# Fitting a minibinder to a Chryseobacterium Crp/Fnr regulator

How can a small protein cover a patch of oily side chains while accommodating the charges scattered among them? That is the problem posed by this site on a Crp/Fnr family transcriptional regulator from the Chryseobacterium group, where methionines, tyrosines and branched hydrocarbons lie beside acidic and basic residues. All structures and changes in binding described here are computer predictions, with no laboratory measurement behind them.

Target sequence: MKVRENIRKIFEHLGDDFLNEVEDSVIEKTVGARKDVIIEGEKIDYIPILLSGSVKVYSLIDGREMVYYYIKPYESCTMTFSSIFTNSRSRIYACTEESSDVLLLPVDKVLRWIIEYPLFNQFFLKEYDRRYTAIMEMVTQAVFYKLDKRILDLLDKKIRENDGKAIKISHKEIANTLGTAREVVSRILKKFENEGLISQSNQWITILSQN

Starting binder, a three-helix design of 64 residues: SPFSEAEVKKMEKNMEELLPKAKQVLPEEAYQKLEEIFEQVKGMAFPLLEYPEPSLVTAISNFH

This is the structural model for those sequences.
């Protein structure tokens, strides 16, 4: 009853035939805090769906975590799902942040349900959209932070070369120097202006003192 | 966002434009991992929207 209720919440608009198949196939499991649910390089035999708690999805880069997103209740992992269509080996880690309850869907059943139950696919399309957006945001912030420093360093160098006085430089000139788009530079310079780091007027730019 | 073909193509185009910029600022290993992940999932949503039958196998084979 509880498992069927959870399955119904997750897979809206699916009929009793599907609910019966999932209920007969799913494994419910409680996982303690800070425990691996998915380990990079291991074979994926189950697609996890979170019922409670929180799961961090990340890669290890030079011993440090590069976090992609967190999974919330009634969500799953797009990276785990996508792995079953290739060699079925995870390219990511998934680790509980707290004690979590999960539903485990056998991969062989998932592959069949994708074909037999078109509405089942809507769950994973929502996951794709959600996770794509989260990764885009993570990468965008990383790009702008690194580019933020490069832009600020460029301006600082040019202003120092101009005896600390304002410099005349267009956003296009900055973009060309750094190998990026003018629109990206404009957004970052606006951010610096809003933060009180710079002042701009008619292509004249100066760095403001921080007090 | 809506799950239309146009929306999926727009999302994938935005990522393809961002990846070269990410390559310039991320450590090489981080960029390589990110690229592998995006290649794995690229185009995957499109077949689920239009071809819920064996056409998924064809779309998946394009991820290699």
């Amino acid at each position: 009853m509880k498992v069927r209720e959870n399955i119904r919440k997750i897979f809206e608009h699916l009929g009793d035939d599907f609910l019966n198949e999932v209920e007969d196939s799913v494994i419910e499991k409680t996982v303690g805090a800070r425990k691996d649910v998915i380990i990079e390089g291991e074979k994926i035999d189950y697609i996890p769906i979170l019922l409670s708690g929180s799961v961090k999805v990340y890669s290890l880069i030079d011993g440090r975590e590069m976090v992609y997103y967190y999974i919330k209740p009634y969500e799953s992992c797009t990276m785990t799902f996508s792995s079953i269509f290739t060699n079925s080996r995870s390219r990511i880690y998934a680790c509980t942040e707290e004690s979590s309850d999960v539903l485990l869907l056998p991969v062989d059943k998932v592959l069949r349900w994708i074909i037999e139950y078109p509405l089942f696919n809507q769950f994973f399309l929502k996951e794709y959209d959600r996770r794509y957006t989260a990764i885009m945001e993570m990468v965008t912030q990383a790009v702008f932070y690194k580019l933020d420093k490069r832009i600020l360093d460029l301006l600082d160098k040019k202003i120092r070369e101009n005896d600390g006085k304002a410099i005349k430089i267009s956003h296009k000139e900055i973009a060309n120097t750094l190998g990026t788009a003018r629109e990206v530079v404009s957004r970052i310079l606006k951010k610096f202006e809003n933060e009180g780091l710079i002042s701009q007027s008619n292509q004249w730019i100066t760095i403001l003192s921080q007090n | 966002s809506p799950f239309s073909e146009a929306e999926v193509k727009k999302m994938e185009k935005n990522m393809e434009e961002l990846l070269p910029k990410a390559k310039q600022v991320l450590p090489e290993e981080a960029y390589q991992k990110l690229e592998e992940i995006f290649e794995q999932v690229k185009g995957m949503a499109f077949p689920l929207l239009e071809y819920p039958e064996p056409s998924l196998v064809t779309a998946i084979s394009n991820f290699h």

Each candidate carries edits to the best binder so far, called the parent, and is compared with it.

## Helix 2 and the segment beyond it

What happens when E29R and I37Q are made together? In binder helix 2, Glu29 rests against target Ile61, and Ile37 against target Tyr68 and Met79. The pair is computed to be unfavorable, and the parent stays. No reliable bound arrangement emerges. A polar amide may suit the Tyr68 and Met79 patch poorly, but the charge reversal at 29 could also contribute.

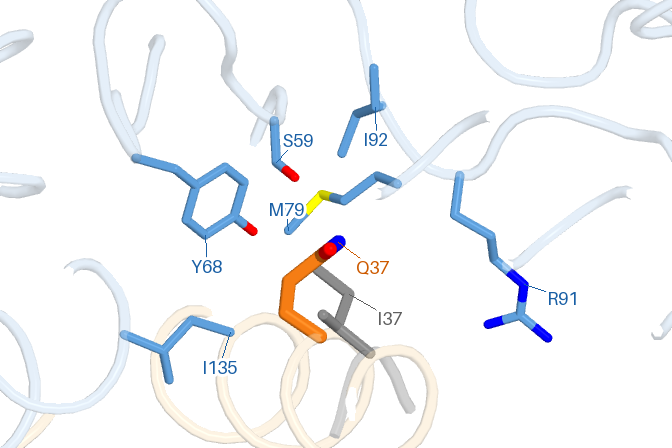
I37Q near target Tyr68, Met79 and Ile135, with the old side chain in gray, the new one in orange and target residues in blue. Here and below, any dashes link polar atoms that lie close in one sampled model; the text counts only contacts that most of the models share.

How do L49I and F63Y fare? Binder Leu49, in a loop, touches target Leu125, while Phe63 in helix 3 only grazes target Thr86. The prediction is neutral, so neither edit is kept. Ile49 preserves the leucine contact and Tyr63 meets target Ser88, Val107 and Leu111. Target Phe85 gains binder Leu56 but loses Met44, so the gains and losses may offset each other.

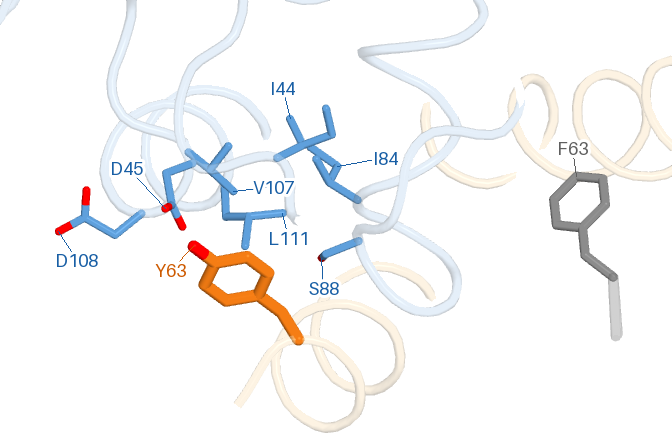
F63Y near target Ser88, Val107 and Leu111, with the old binder superimposed on the new pose.

What does I37E do by itself? It replaces the binder's hydrocarbon contact with target Tyr68 and Met79. This edit is computed to be unfavorable and is dropped. The model cannot place the binder with confidence, probably because a carboxylate is costly to shield from water against nonpolar neighbors.

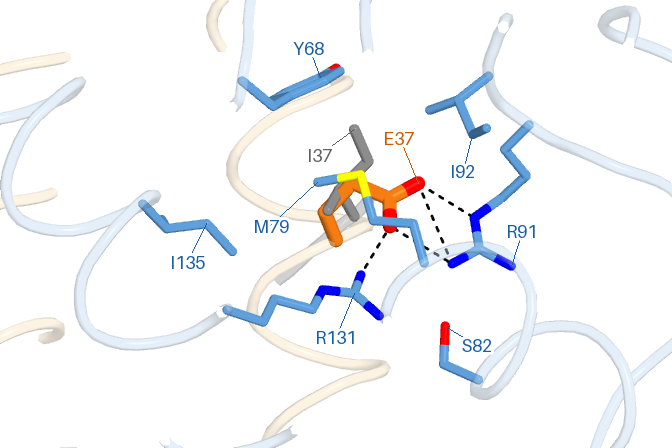
I37E among target Tyr68, Met79, Arg131 and Ile135.

Does V57P matter? Val57, in binder helix 3, has no consistent partner on the target. Predicted binding is essentially unchanged, and the parent stands. Pro57 reaches target Ile115, while binder Phe38 loses target Ile135. Proline may be tolerated because it sits near the start of the helix, where its missing amide hydrogen matters less.

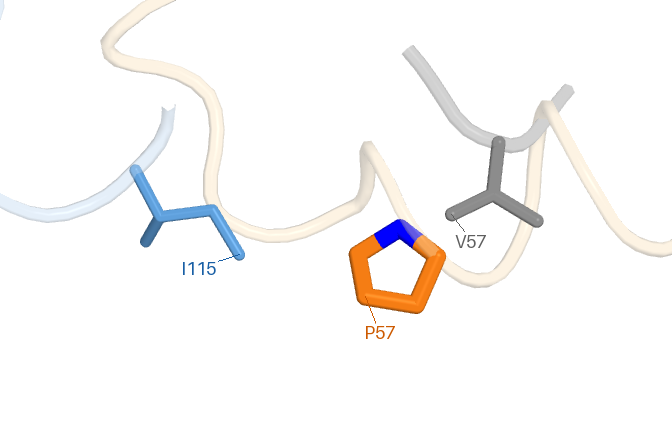
V57P beside target Ile115.

What about L56Y, next door? Binder Leu56 lies against target Ile114. The edit is computed to be neutral and is not adopted. Tyr56 finds no lasting contact, which suggests that the leucine's contact contributes little.

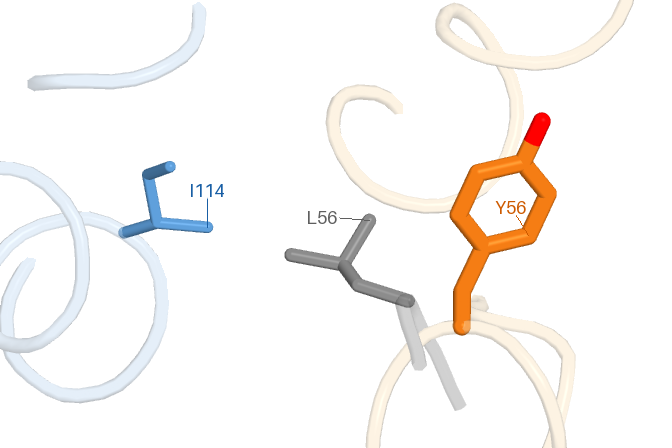
L56Y beside target Ile114.

## Around target Ile114, Tyr128 and Tyr132

How does helix 1 respond to M11F with E12Y? Binder Met11 lies against target Tyr128 and Tyr132, with a backbone hydrogen bond to the latter, and Glu12 brushes both rings. Together the edits are computed to be unfavorable, and both are discarded. The bound arrangement becomes uncertain. Rigid rings may fit here less easily than flexible chains, though either edit could be responsible.

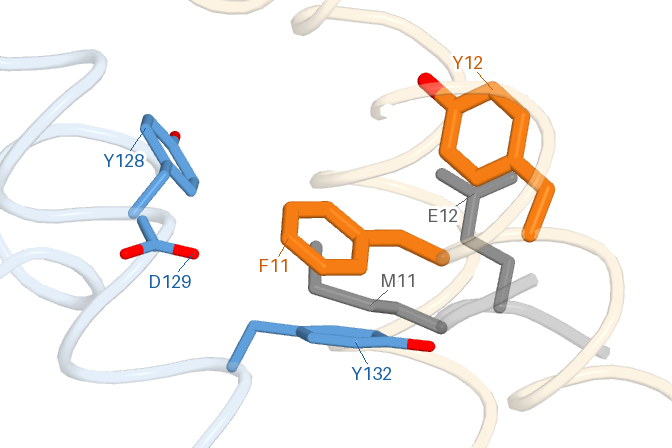
M11F and E12Y near target Tyr128, Asp129 and Tyr132.

What follows from L56V? This shortens the binder side chain that touches target Ile114. The computed effect is negligible, leaving the parent in place. Val56 has no steady target contact, and binder Ile60 loses target Phe85. Since larger and smaller replacements fare alike, position 56 seems undemanding.

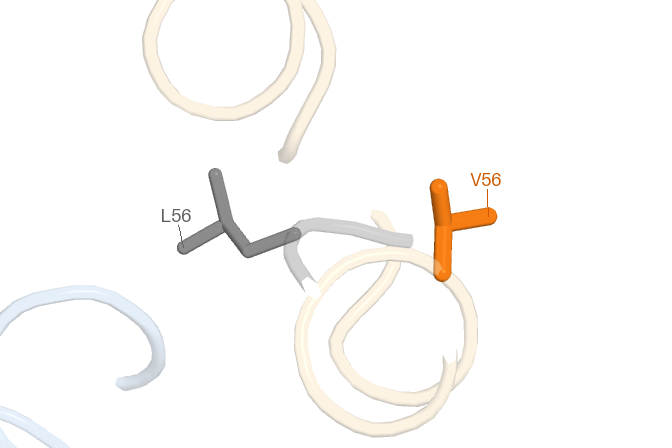
L56V with the old binder superimposed on the new pose and no target residue near enough to draw.

What comes of combining M11R and E36S? Binder Met11 sits on the target's Tyr128 and Tyr132, whereas Glu36 in helix 2 has no regular partner. The combination is computed to be strongly favorable and becomes the parent.

Arg11 still lies against both tyrosines and adds a salt bridge to target Asp129. Ser36 hydrogen-bonds to target Arg91, while binder Gln40 gives up its hydrogen bonds to target Ser82 and Arg91. Binder Phe38 and Val41 also gain target Val139 and Tyr132, respectively. Arginine plausibly suits this spot because its long stem can stand in for methionine while its tip pairs with the acid, but the gain cannot be assigned to either edit alone.

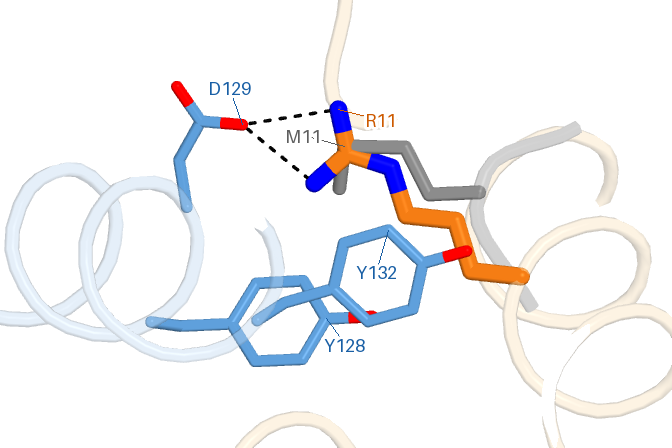
M11R with target Tyr128, Asp129 and Tyr132.

## From target Ile61 to Val143

What is the effect of A30I with I37R? In the parent, Ala30 skims target Ile61 and Met66, and Ile37 nestles against target Tyr68, Met79 and Ile135. This candidate is computed to be strongly unfavorable and is set aside. It yields no dependable pose. A charge in the nonpolar patch is a likely cause, although extra bulk at 30 may add to the cost.

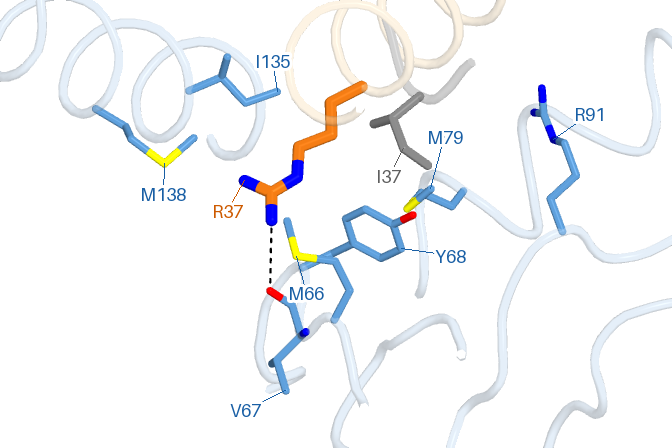
I37R among target Tyr68, Met79, Arg91 and Ile135.

How does L18N compare? Leu18, in binder helix 1, covers target Met136 and Val139. The computed result is sharply unfavorable, so leucine stays. The binder no longer has a well-defined placement. Asparagine is fairly close to leucine in shape, which points to polarity as the likely difficulty.

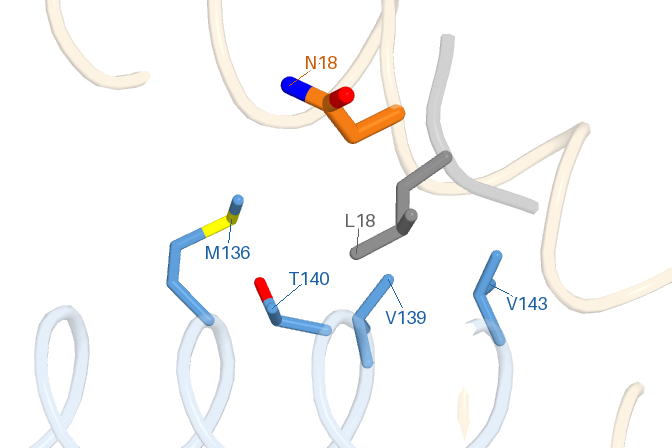
L18N facing target Met136, Val139 and Val143.

What do Q24E and V25I do at the end of helix 1? Binder Gln24 lightly touches target Arg150 and Leu178, and Val25 presses on target Val143 and Lys146. The two are computed to be unfavorable and are not carried forward. Glu24 forms no stable contact despite the nearby arginine, and Ile25 only grazes target Ala142, Val143 and Lys146. Helix 3 contacts also rearrange. Looser packing at 25 may explain the loss, but the edits are not tested separately.

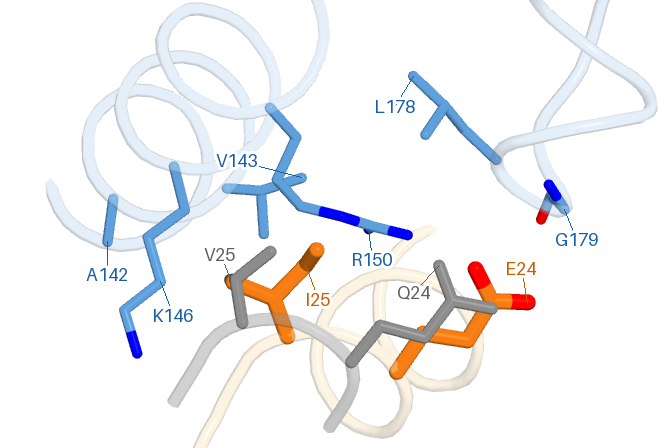
Q24E and V25I near target Val143, Lys146, Arg150 and Leu178.

What happens with K33A? Lys33, in binder helix 2, forms a salt bridge with target Glu40 and leans on target Ser59 and Ile61. The edit is computed to be strongly favorable, and this candidate takes over as parent.

Ala33 makes only light contact with target Ser59, Ile61, Met66, Tyr68 and Arg91, but the binder shifts its position. Its Phe46 now meets target Phe81, Phe85 and Ile114, while the Ser36 hydrogen bond to target Arg91 is lost. Removing the long lysine may let the helix settle into nonpolar packing that is worth more than the salt bridge.

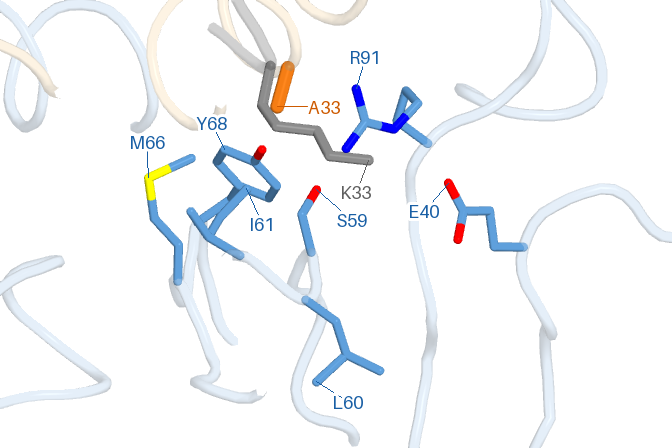
K33A near target Glu40, Ser59, Ile61, Met66, Tyr68 and Arg91.

## The target-facing side of helix 1

What does L18S do in this pose? Binder Leu18 now spans target Met136, Val139 and Val143. Serine is computed to be highly unfavorable and is not retained. As with asparagine, no trustworthy complex results. Both outcomes suggest that this patch needs a sizeable nonpolar cover.

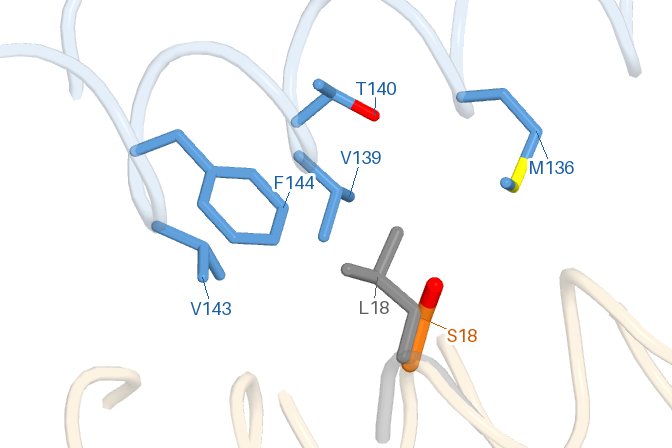
L18S near target Met136, Val139 and Val143, with the variant superimposed on the earlier design's pose.

And R11Y? Binder Arg11 rests on target Tyr128 and Tyr132 and pairs with Asp129. The prediction is strongly unfavorable, so the parent keeps arginine. The model finds no convincing placement. Tyrosine cannot supply the salt bridge, and the earlier candidate containing Phe11 also hints that a ring fits poorly where methionine and arginine are accepted.

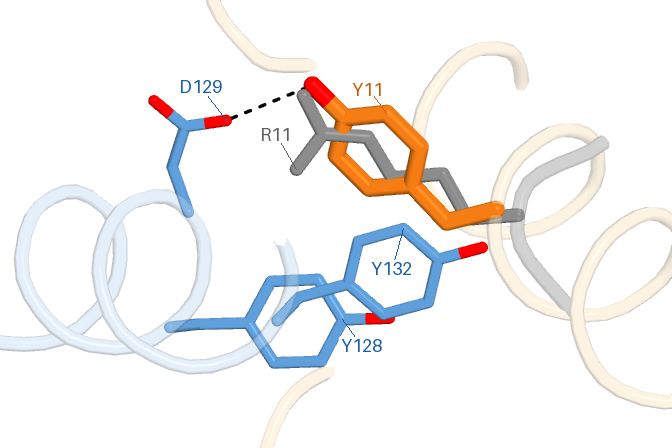
R11Y beside target Tyr128, Asp129 and Tyr132.

## Helix 2 beside target Met79 and Tyr128

How does I37E behave alongside M44F? Binder Ile37 contacts target Tyr68, Met79 and Ile135, while Met44 reaches target Met79, Ser82, Glu127, Tyr128 and Arg131. The pairing is computed to be strongly unfavorable, and the parent is unchanged.

Glu37 forms a salt bridge with target Arg131 and hydrogen bonds to target Ser90 and the Arg91 backbone. Phe44 gains neighbors that include target Phe81 and Phe124. However, neither residue now lies against target Met79, and binder Leu18 and Val25 lose target Val139 and Val143, respectively. The new polar bonds probably fail to repay the lost packing. That fits the earlier result for I37E alone and leaves the effect of M44F unresolved.

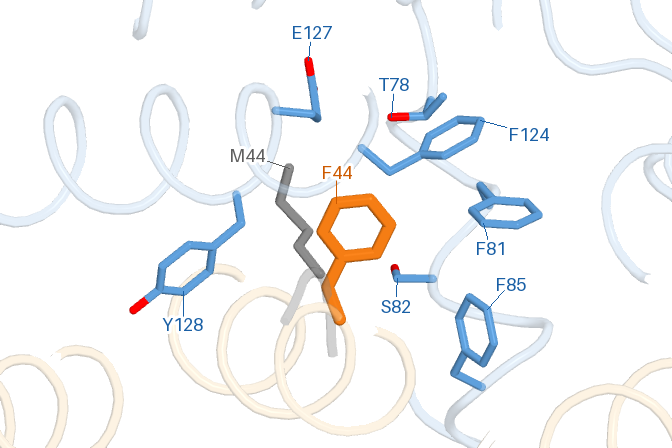
M44F among target Phe81, Ser82, Phe124, Glu127 and Tyr128.

What changes with A45I? Binder Ala45 touches target Tyr128. The edit is computed to be neither favorable nor unfavorable and is left out. Ile45 keeps the same partner. Elsewhere, binder Pro47 gains target Ile114 while Phe46 loses target Phe81, among other exchanges, so the added bulk seems mainly to redistribute contacts.

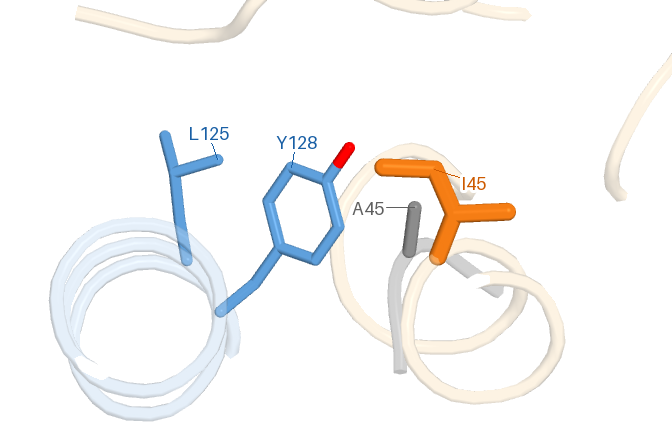
A45I near target Leu125 and Tyr128.

## What this target wants from a binder

The best design carries M11R, E36S and K33A. It has a confidently modelled interface and is predicted to bind far better than the starting binder.

Final binder: SPFSEAEVKKREKNMEELLPKAKQVLPEEAYQALESIFEQVKGMAFPLLEYPEPSLVTAISNFH

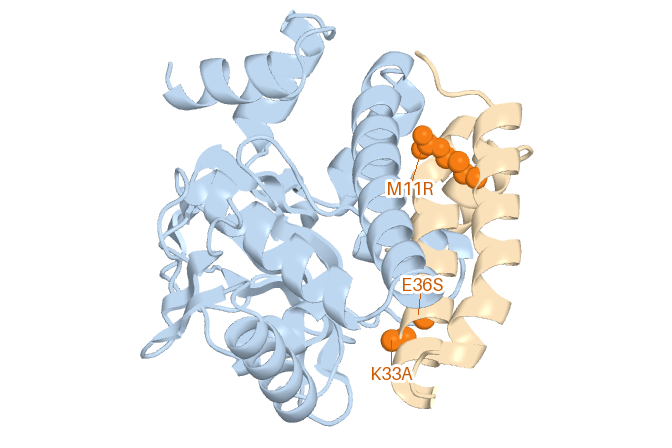
The final complex, with the target in pale blue, the binder in pale orange and side chains that differ from the start as orange spheres.

The predictions favor a nonpolar center, with binder Leu18 over target Met136, Val139 and Val143, and Ile37 against target Tyr68, Met79 and Ile135. Binder Phe38, Val41, Met44 and Phe46 extend that surface in the model, though none is tested alone. At position 11, they favor a long, flexible, positive side chain that lies across target Tyr128 and Tyr132 and reaches Asp129. At 33, they favor a small residue, even at the price of a salt bridge. Ser36 belongs to the best design, but its own contribution is unknown.

Binder positions 45, 49, 56, 57 and 63 appear tolerant of the replacements tried. The predictions argue against polar residues at 18, polar or charged residues at 37, and aromatic rings at 11, and they favor keeping nonpolar packing intact over trading it for new polar bonds.